# Variants of an antibody Fv against a GCN5-related N-acetyltransferase

Target, a GCN5-related N-acetyltransferase from Lachnoclostridium: MNVRKAIIKDIDGIMKIIEEAKAFLKEQGIDQWQNGSPNNEIILNDIKKEQGYVFEENQEIIAYMALCYGEDESYHKVYDGEWQCPNSIYGTIHRTAISSSYRGKGIARRLFQAAEDLCVNQRMESIRIDTHPNNELMKHLIIREGYQPCGYILLQQDGTKRLVYEKKLI

Starting Fv (chains numbered sequentially; H: marks heavy, L: light, and target residues have no prefix): VH: QVQLQESGPGLVKPSQTLSLTCSFSGFSLSNSRIAMGWIRQPSGKGLEWLAHIYAFDYIDYNPSLKSRLTISKDTSKNQVSLKITSVTAADTAVYFCARLDGDTDGFDSWGQGTLVTVSS VL: DIQMTQSTSSLSASVGDRVTITCRASQSIINVLNWYQQKPGKAVKLLIYWASNLQSGVPSRFSGSGSGTDYTLTISSLQQEDFATYFCQQGFTGLFTFGQGTKLEIK

Co-folded model of the target and the binder:
């Protein structure tokens, strides 16, 4: 399995995985990503900003993430907790998706490891992620990867509550 | 070569606190993707997960027993410990220490277990 | 609390037989299901993780299948060393539960 920056030619492979992830969230009764987002335009913007990454196996795209370096405005105000590293320079994992054919094969762990390694190479002091409060599997995966719960945020776009997590890298 | 070894009192009287220790070697609990846990098995019965603890001190407890359980670690000694308060005969079991692996969401290494009997 | 049910507590079979052991979850666990082998006097051994993935060092005669709430462990050609008790376990919520176990006995 190889990790690399996403390019425009990857868009169809990425969107296939995104639609599988939307179906998986719906199967779990989670209303995250059920309003048409993420869409082609969002993923193309990730690629344009050089924040999109693909994971490849046997010439097939099997996972996607966006990895953003620097301050995220949505993370400014935290409720019922606090960031572990409130003054750190940090990276943030967004828009993770794994091919339905590769679930249960350790791909999530490799995705988190790749994100952390990329953050260390960019000299980030910590790494952050958020998830929907009802996404029990993602909450468990985040914890098992060594992220500490930090409370919750409210997304400025629609006031949606997200649980937030942070892992110190340095 | 991963090794896990449980140590316990053997016999505990009802209403007392049961204390267990697991000593482990062959890996470090500094890896954020690994936790140490406790599972028990009453004679002739199934396995019951009790608790686990990560290197960064995050703890999960079995909700049905949470009020009686305390798990802790001593990283300098490569040990993890479990206390069960107010024991009864229902707490008589073989107690296993096990390593929780983030790749499997399961316990990939187990100790041999230690029998604890709760009796007057 | 996710309940795991192994409806068969004991099963008799002969060497060479194909054996299936079943496990049912009280709700969908989306393939986050593991299988374990327990023998008297030996450490418990992880066999299958995430429904169908074979753990390193486990013989290929062991396989797992299923989805949603219904899962099976299959031993394609039973060997003398396979007589043991088998447990399923869900890992979906991080608050783990095990099935009651199925004891596989020699006929």
């Amino acid at each position: 399995m190889n990790v690399r920056k996403a390019i425009i030619k990857d868009i169809d492979g990425i969107m296939k995985i995104i639609e599988e992830a939307k179906a998986f969230l719906k199967e779990q009764g989670i209303d995250q990503w059920q309003n048409g987002s993420p869409n082609n335009e969002i993923i193309l913007n990730d690629i344009k900003k050089e924040q999109g990454y693909v994971f490849e196996e046997n010439q097939e795209i099997i996972a996607y993430m966006a990895l953003c370096y620097g301050e995220d405005e949505s993370y400014h105000k935290v409720y019922d907790g606090e960031w572990q590293c409130p003054n750190s320079i940090y990276g943030t994992i967004h828009r993770t998706a794994i091919s339905s054919s590769y679930r249960g094969k350790g791909i999530a762990r490799r995705l988190f490891q790749a994100a952390e390694d990329l953050c260390v190479n960019q000299r980030m002091e910590s790494i952050r992620i958020d998830t929907h409060p009802n996404n029990e599997l993602m909450k468990h995966l985040i914890i098992r990867e060594g992220y500490q719960p930090c409370g919750y945020i409210l997304l400025q776009q629609d006031g949606t509550k997200r649980l937030v997590y942070e892992k110190k890298l340095i | 070569q991963v090794q896990l070894q449980e140590s316990g009192p053997g016999l505990v009287k009802p209403s007392q606190t049961l204390s267990l220790t697991c000593s482990f070697s062959g890996f470090s609990l500094s890896n954020s993707r690994i936790a140490m846990g406790w599972i028990r098995q009453p004679s002739g019965k199934g396995l019951e997960w009790l608790a686990h603890i990560y290197a960064f001190d995050y703890i999960d407890y079995n909700p049905s027993l949470k009020s009686r359980l305390t798990i802790s670690k001593d990283t300098s000694k490569n040990q993890v410990s479990l206390k069960i308060t107010s024991v009864t005969a229902a707490d008589t079991a073989v107690y296993f220490c096990a390593r929780l692996d983030g790749d499997t969401d399961g316990f990939d290494s187990w100790g041999q277990g230690t029998l604890v009997t709760v009796s007057s | 609390d996710i309940q795991m049910t192994q409806s068969t507590s004991s099963l008799s079979a002969s060497v060479g037989d194909r054996v299936t052991i079943t496990c049912r979850a009280s709700q969908s666990i989306i393939n986050v299901l593991n299988w374990y082998q327990q023998k008297p006097g030996k450490a418990v051994k992880l066999l299958i993780y995430w429904a169908s993935n074979l753990q390193s060092g486990v013989p290929s005669r062991f396989s797992g299948s299923g989805s949603g709430t219904d899962y099976t462990l299959t031993i394609s050609s039973l060997q003398q060393e396979d007589f043991a008790t088998y447990f399923c376990q869900q890992g979906f919520t991080g608050l783990f539960t095990f099935g009651q176990g199925t004891k596989l006995e020699i006929k």

All structures and effects on binding reported here were computed by a predictive model, and none was measured in a laboratory.

(1) The H:S32→P variant showed better predicted binding than the starting design. In CDR-H1, the serine had only grazed R144, E145, G146 and K167, whereas proline rested against G146, where the lack of a side chain may leave room for its ring. Elsewhere, L:I30 gained contact with R103 and L:W50 with G106, while H:R33 lost contact with R109, and H:Y54 and H:G102 with R144. This variant became the incumbent.

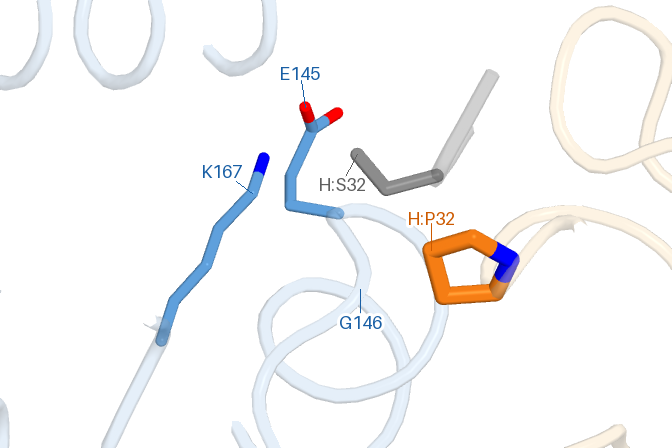
H:S32→P, with the old side chain in gray, the new one in orange, and target residues E145, G146 and K167 in blue. Only one of the repeated predictions is pictured each time, with dashes for its possible hydrogen bonds; the text follows the consensus of the predictions, so the two can differ.

(2) Predicted affinity following L:V32→Y turned out higher. The CDR-L1 valine had made no lasting contact, but tyrosine reached G104, L137 and L141, suggesting that its larger ring covered a nonpolar patch beyond valine's reach. Hydrogen bonds also formed from L:N31 to the R103 backbone and from the L:G91 backbone to H140. The change was carried forward.

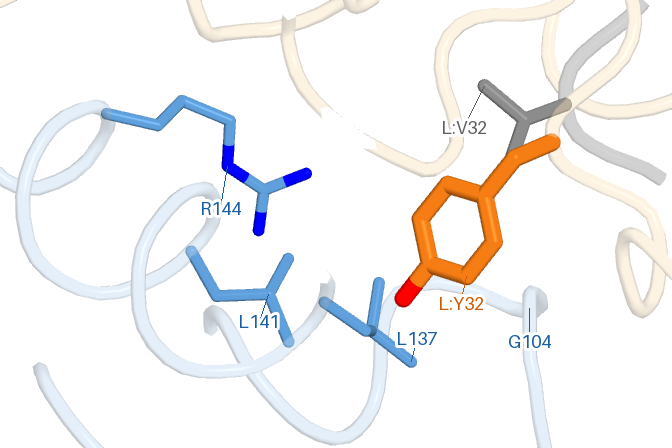
L:V32→Y with target residues G104, L137, L141 and R144.

(3) Carrying H:D105→S, the binder was predicted to attach far less firmly. This CDR-H3 aspartate had formed a hydrogen bond with H140 and a salt bridge with R144. The variant could not be placed reliably on the target, plausibly because a short, neutral serine cannot replace that charge pair. The aspartate was retained.

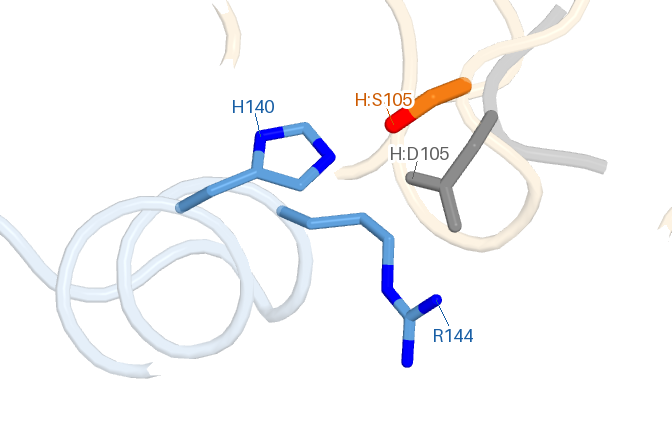
H:D105→S laid onto the incumbent's pose, with target residues H140 and R144.

(4) The variant combining H:G102→F and L:N31→D showed much poorer predicted binding. In the incumbent, the backbone of H:G102 in CDR-H3 hydrogen-bonded to R109, while L:N31 in CDR-L1 bonded to the R103 backbone and lay against G104. No dependable complex emerged. Phenylalanine may have crowded its loop, or aspartate may have removed a needed hydrogen-bond donor, but the effects could not be separated. Neither change was kept.

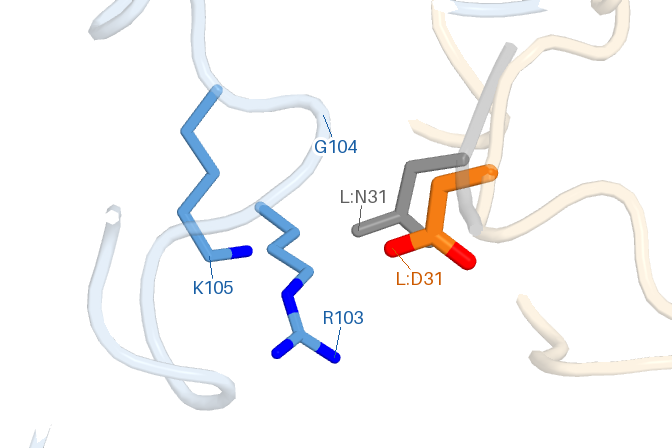
L:N31→D with target residues R103, G104 and K105.

(5) Computed affinity following L:N31→P and L:G91→E was lower. Proline still touched G104 but lost the hydrogen bond to the R103 backbone. In CDR-L3, glutamate kept the backbone bond to H140 and added a salt bridge with R144. Meanwhile, R109 switched its salt bridge from H:D103 to H:D105, so the added acid may have disturbed an existing charge network, although neither change was tested alone. The incumbent stood.

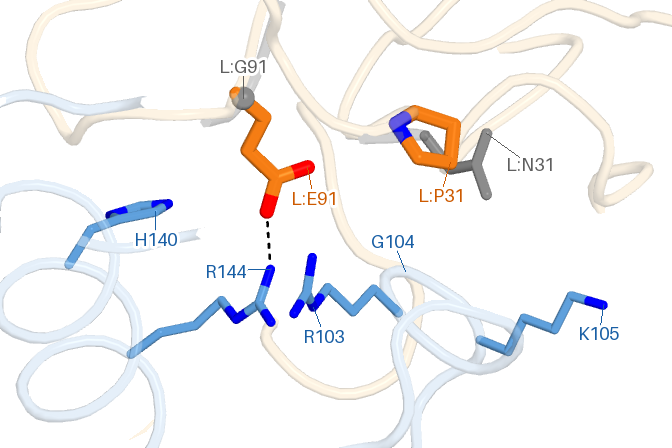
L:N31→P and L:G91→E with target residues R103, G104, K105, H140 and R144.

(6) With H:G102→Q and L:T93→W, the binder was expected to attach much less firmly. The glycine backbone had bonded to R109, and the CDR-L3 threonine had rested on E136. The variant's placement was too uncertain to assign new contacts. As in variant 4, a large loss accompanied a bigger residue at H:102, hinting at limited room there, though the bulky tryptophan could equally have been responsible. Both changes were dropped.

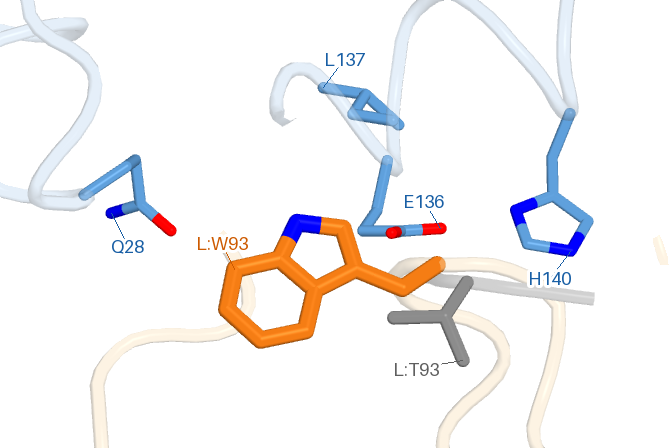
L:T93→W with target residues Q28, E136, L137 and H140.

(7) The H:D103→Q variant showed far poorer modelled binding. The CDR-H3 aspartate had formed a salt bridge with R109, and with glutamine no trustworthy binding arrangement was found. Glutamine can form hydrogen bonds but is longer and uncharged, which suggests that R109 called for a compact acidic partner. The incumbent was retained.

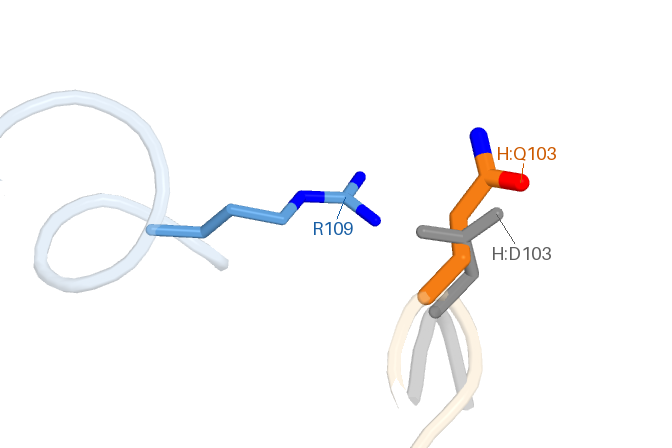
H:D103→Q with target residue R109.

(8) Predicted affinity following L:F92→Y was essentially unchanged. Both rings lay against L137 from CDR-L3, and the tyrosine hydroxyl added a hydrogen bond to Q28. That bond may have done little more than repay the cost of removing water from the two polar groups. The change was not adopted.

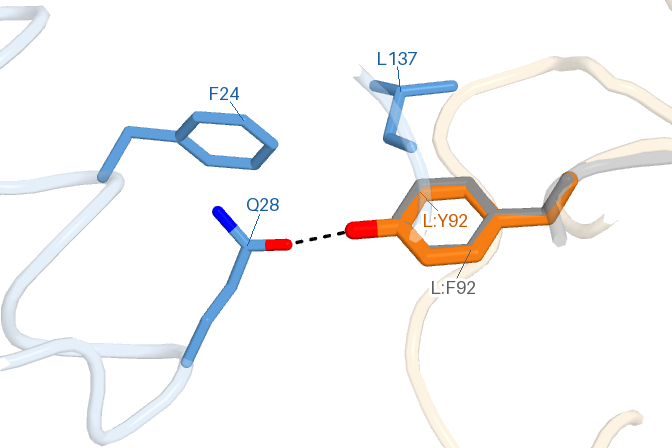
L:F92→Y with target residues F24, Q28 and L137.

(9) Carrying H:D101→S, the binder was predicted to attach more firmly. Neither residue at this CDR-H3 position touched the target consistently, and the only new feature was that H:R33 sat near the similarly charged K167. The contacts therefore did not explain the gain. This variant became the incumbent.

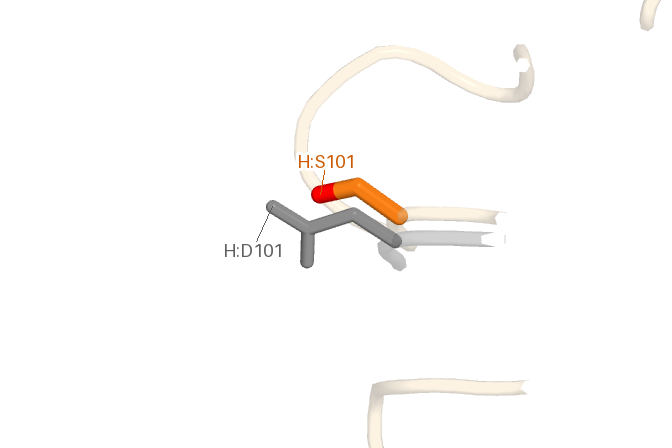
H:D101→S, with no target residue near enough to be drawn.

(10) The variant with L:I30→D and L:T93→N showed poorer predicted binding. In CDR-L1, aspartate kept isoleucine's contacts with F24 and R103 and added a salt bridge to the latter. Asparagine, like threonine, only brushed E136 and H140. Placing a charge against the nonpolar F24 ring may have cost more than the salt bridge returned, but that change was not isolated. Neither was carried forward.

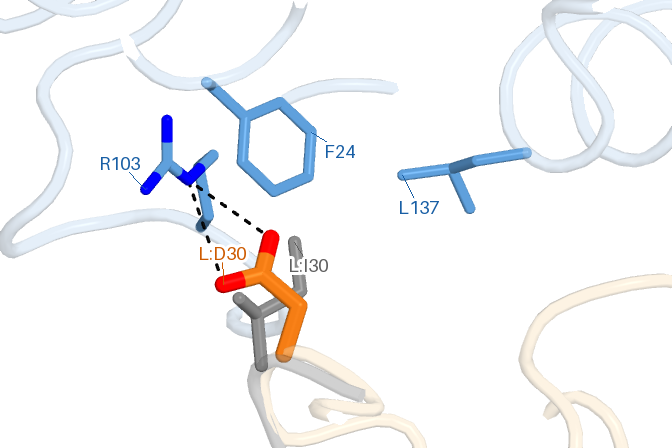
L:I30→D with target residues F24, R103 and L137.

(11) Modelled affinity following L:I30→D and L:Y32→V turned out far lower. Aspartate touched R103 but no longer F24, and valine gave up tyrosine's contacts with G104, L137 and L141. Packing was also lost between H:F56 and G146, L:W50 and K105, and L:F96 and H140. Given variant 2, removal of the tyrosine probably accounted for part of the decline. The incumbent stayed.

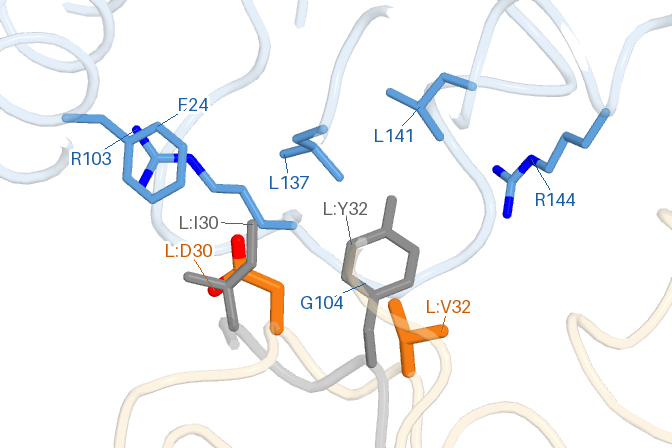
L:I30→D and L:Y32→V with target residues F24, R103, G104, L137, L141 and R144.

(12) With H:P32→K and L:F92→Y, the binder was expected to attach more firmly. In the incumbent, proline only skimmed I143, R144 and G146, whereas the long lysine reached the K168 backbone and hydrogen-bonded to it. Tyrosine stayed on L137 and traded contact with F24 for a hydrogen bond to Q28, while H:F56 gained contact with Y147. Variant 8 pointed toward lysine as the likelier contributor, but it had a different background, and lysine was never tested alone. Both changes were kept.

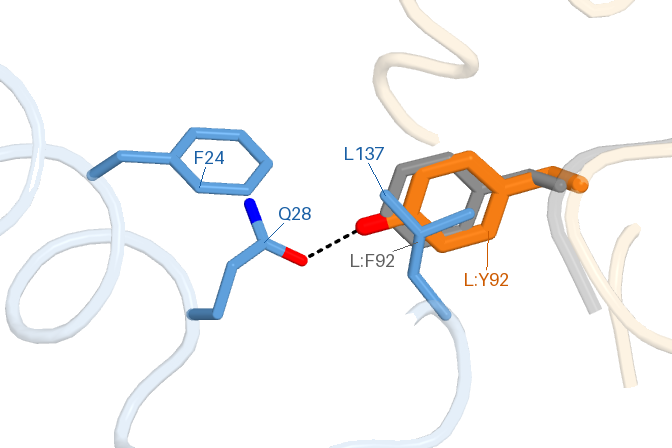
L:F92→Y with target residues F24, Q28 and L137.

(13) The L:G94→T variant showed poorer computed binding. This CDR-L3 glycine had hydrogen-bonded to H140 through its backbone. Threonine both bonded to and pressed against H140, and L:G91 and L:F96 gained contacts with R144, but H:D105 lost its hydrogen bond to H140. The added side chain may thus have displaced a more valuable interaction. Glycine was retained.

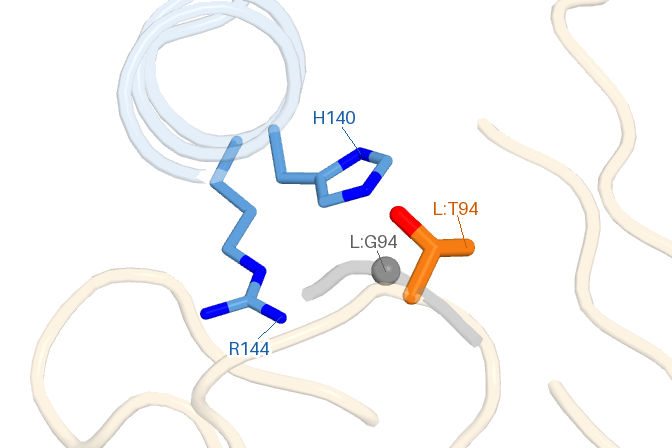
L:G94→T with target residues H140 and R144.

(14) Predicted affinity following H:Y58→A was much lower. The CDR-H2 tyrosine had covered I143 and P149. With alanine, the binder sat differently on the target, and this position met H140 instead. The ring's broad nonpolar contact probably helped to set the binder's orientation. The change was discarded.

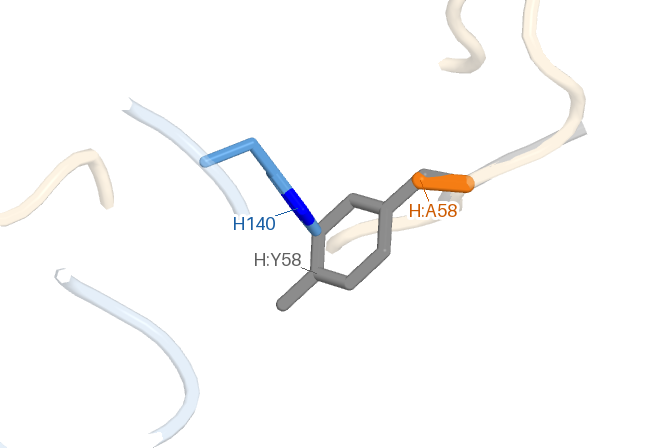
H:Y58→A, with the incumbent laid onto the new pose, beside target residue H140.

Variant 12 was the best design overall, with far better predicted binding than the start. Its net changes were H:S32→K (by way of proline), H:D101→S, L:V32→Y and L:F92→Y.

Final Fv: VH: QVQLQESGPGLVKPSQTLSLTCSFSGFSLSNKRIAMGWIRQPSGKGLEWLAHIYAFDYIDYNPSLKSRLTISKDTSKNQVSLKITSVTAADTAVYFCARLSGDTDGFDSWGQGTLVTVSS VL: DIQMTQSTSSLSASVGDRVTITCRASQSIINYLNWYQQKPGKAVKLLIYWASNLQSGVPSRFSGSGSGTDYTLTISSLQQEDFATYFCQQGYTGLFTFGQGTKLEIK

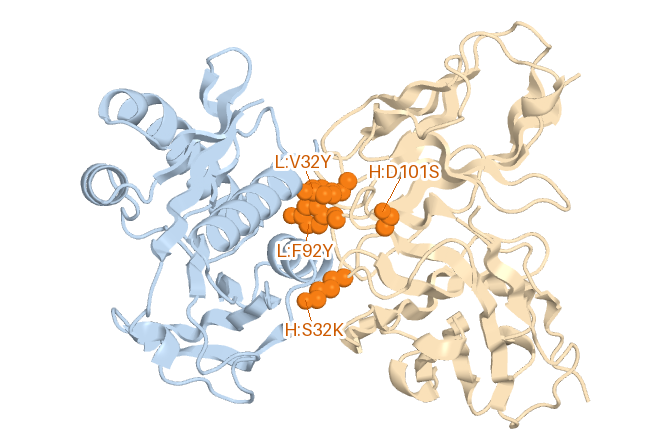
The final complex, with the target in pale blue, the binder in pale orange, and side chains that differ from the start as orange spheres.

For this target, the predictions favored acids paired with specific arginines: H:D103 with R109, and H:D105 with R144 alongside H140. They also favored aromatic cover of two nonpolar patches, with L:Y32 on L137 and L141, and H:Y58 on I143 and P149, accompanied by the untested H:Y54 and H:F56. Serine was preferred to aspartate at H:101, and lysine at H:32 together with tyrosine at L:92 supplied hydrogen bonds to the K168 backbone and Q28.

The predictions argued against neutralizing H:D103 or H:D105, shrinking L:Y32 or H:Y58, and enlarging L:G94. Paired changes gave weaker grounds for keeping glycine at H:102 and L:91, a nonpolar residue at L:30, asparagine at L:31 and threonine at L:93. An extra salt bridge or hydrogen bond did not by itself ensure better predicted binding, particularly where an existing interaction was lost.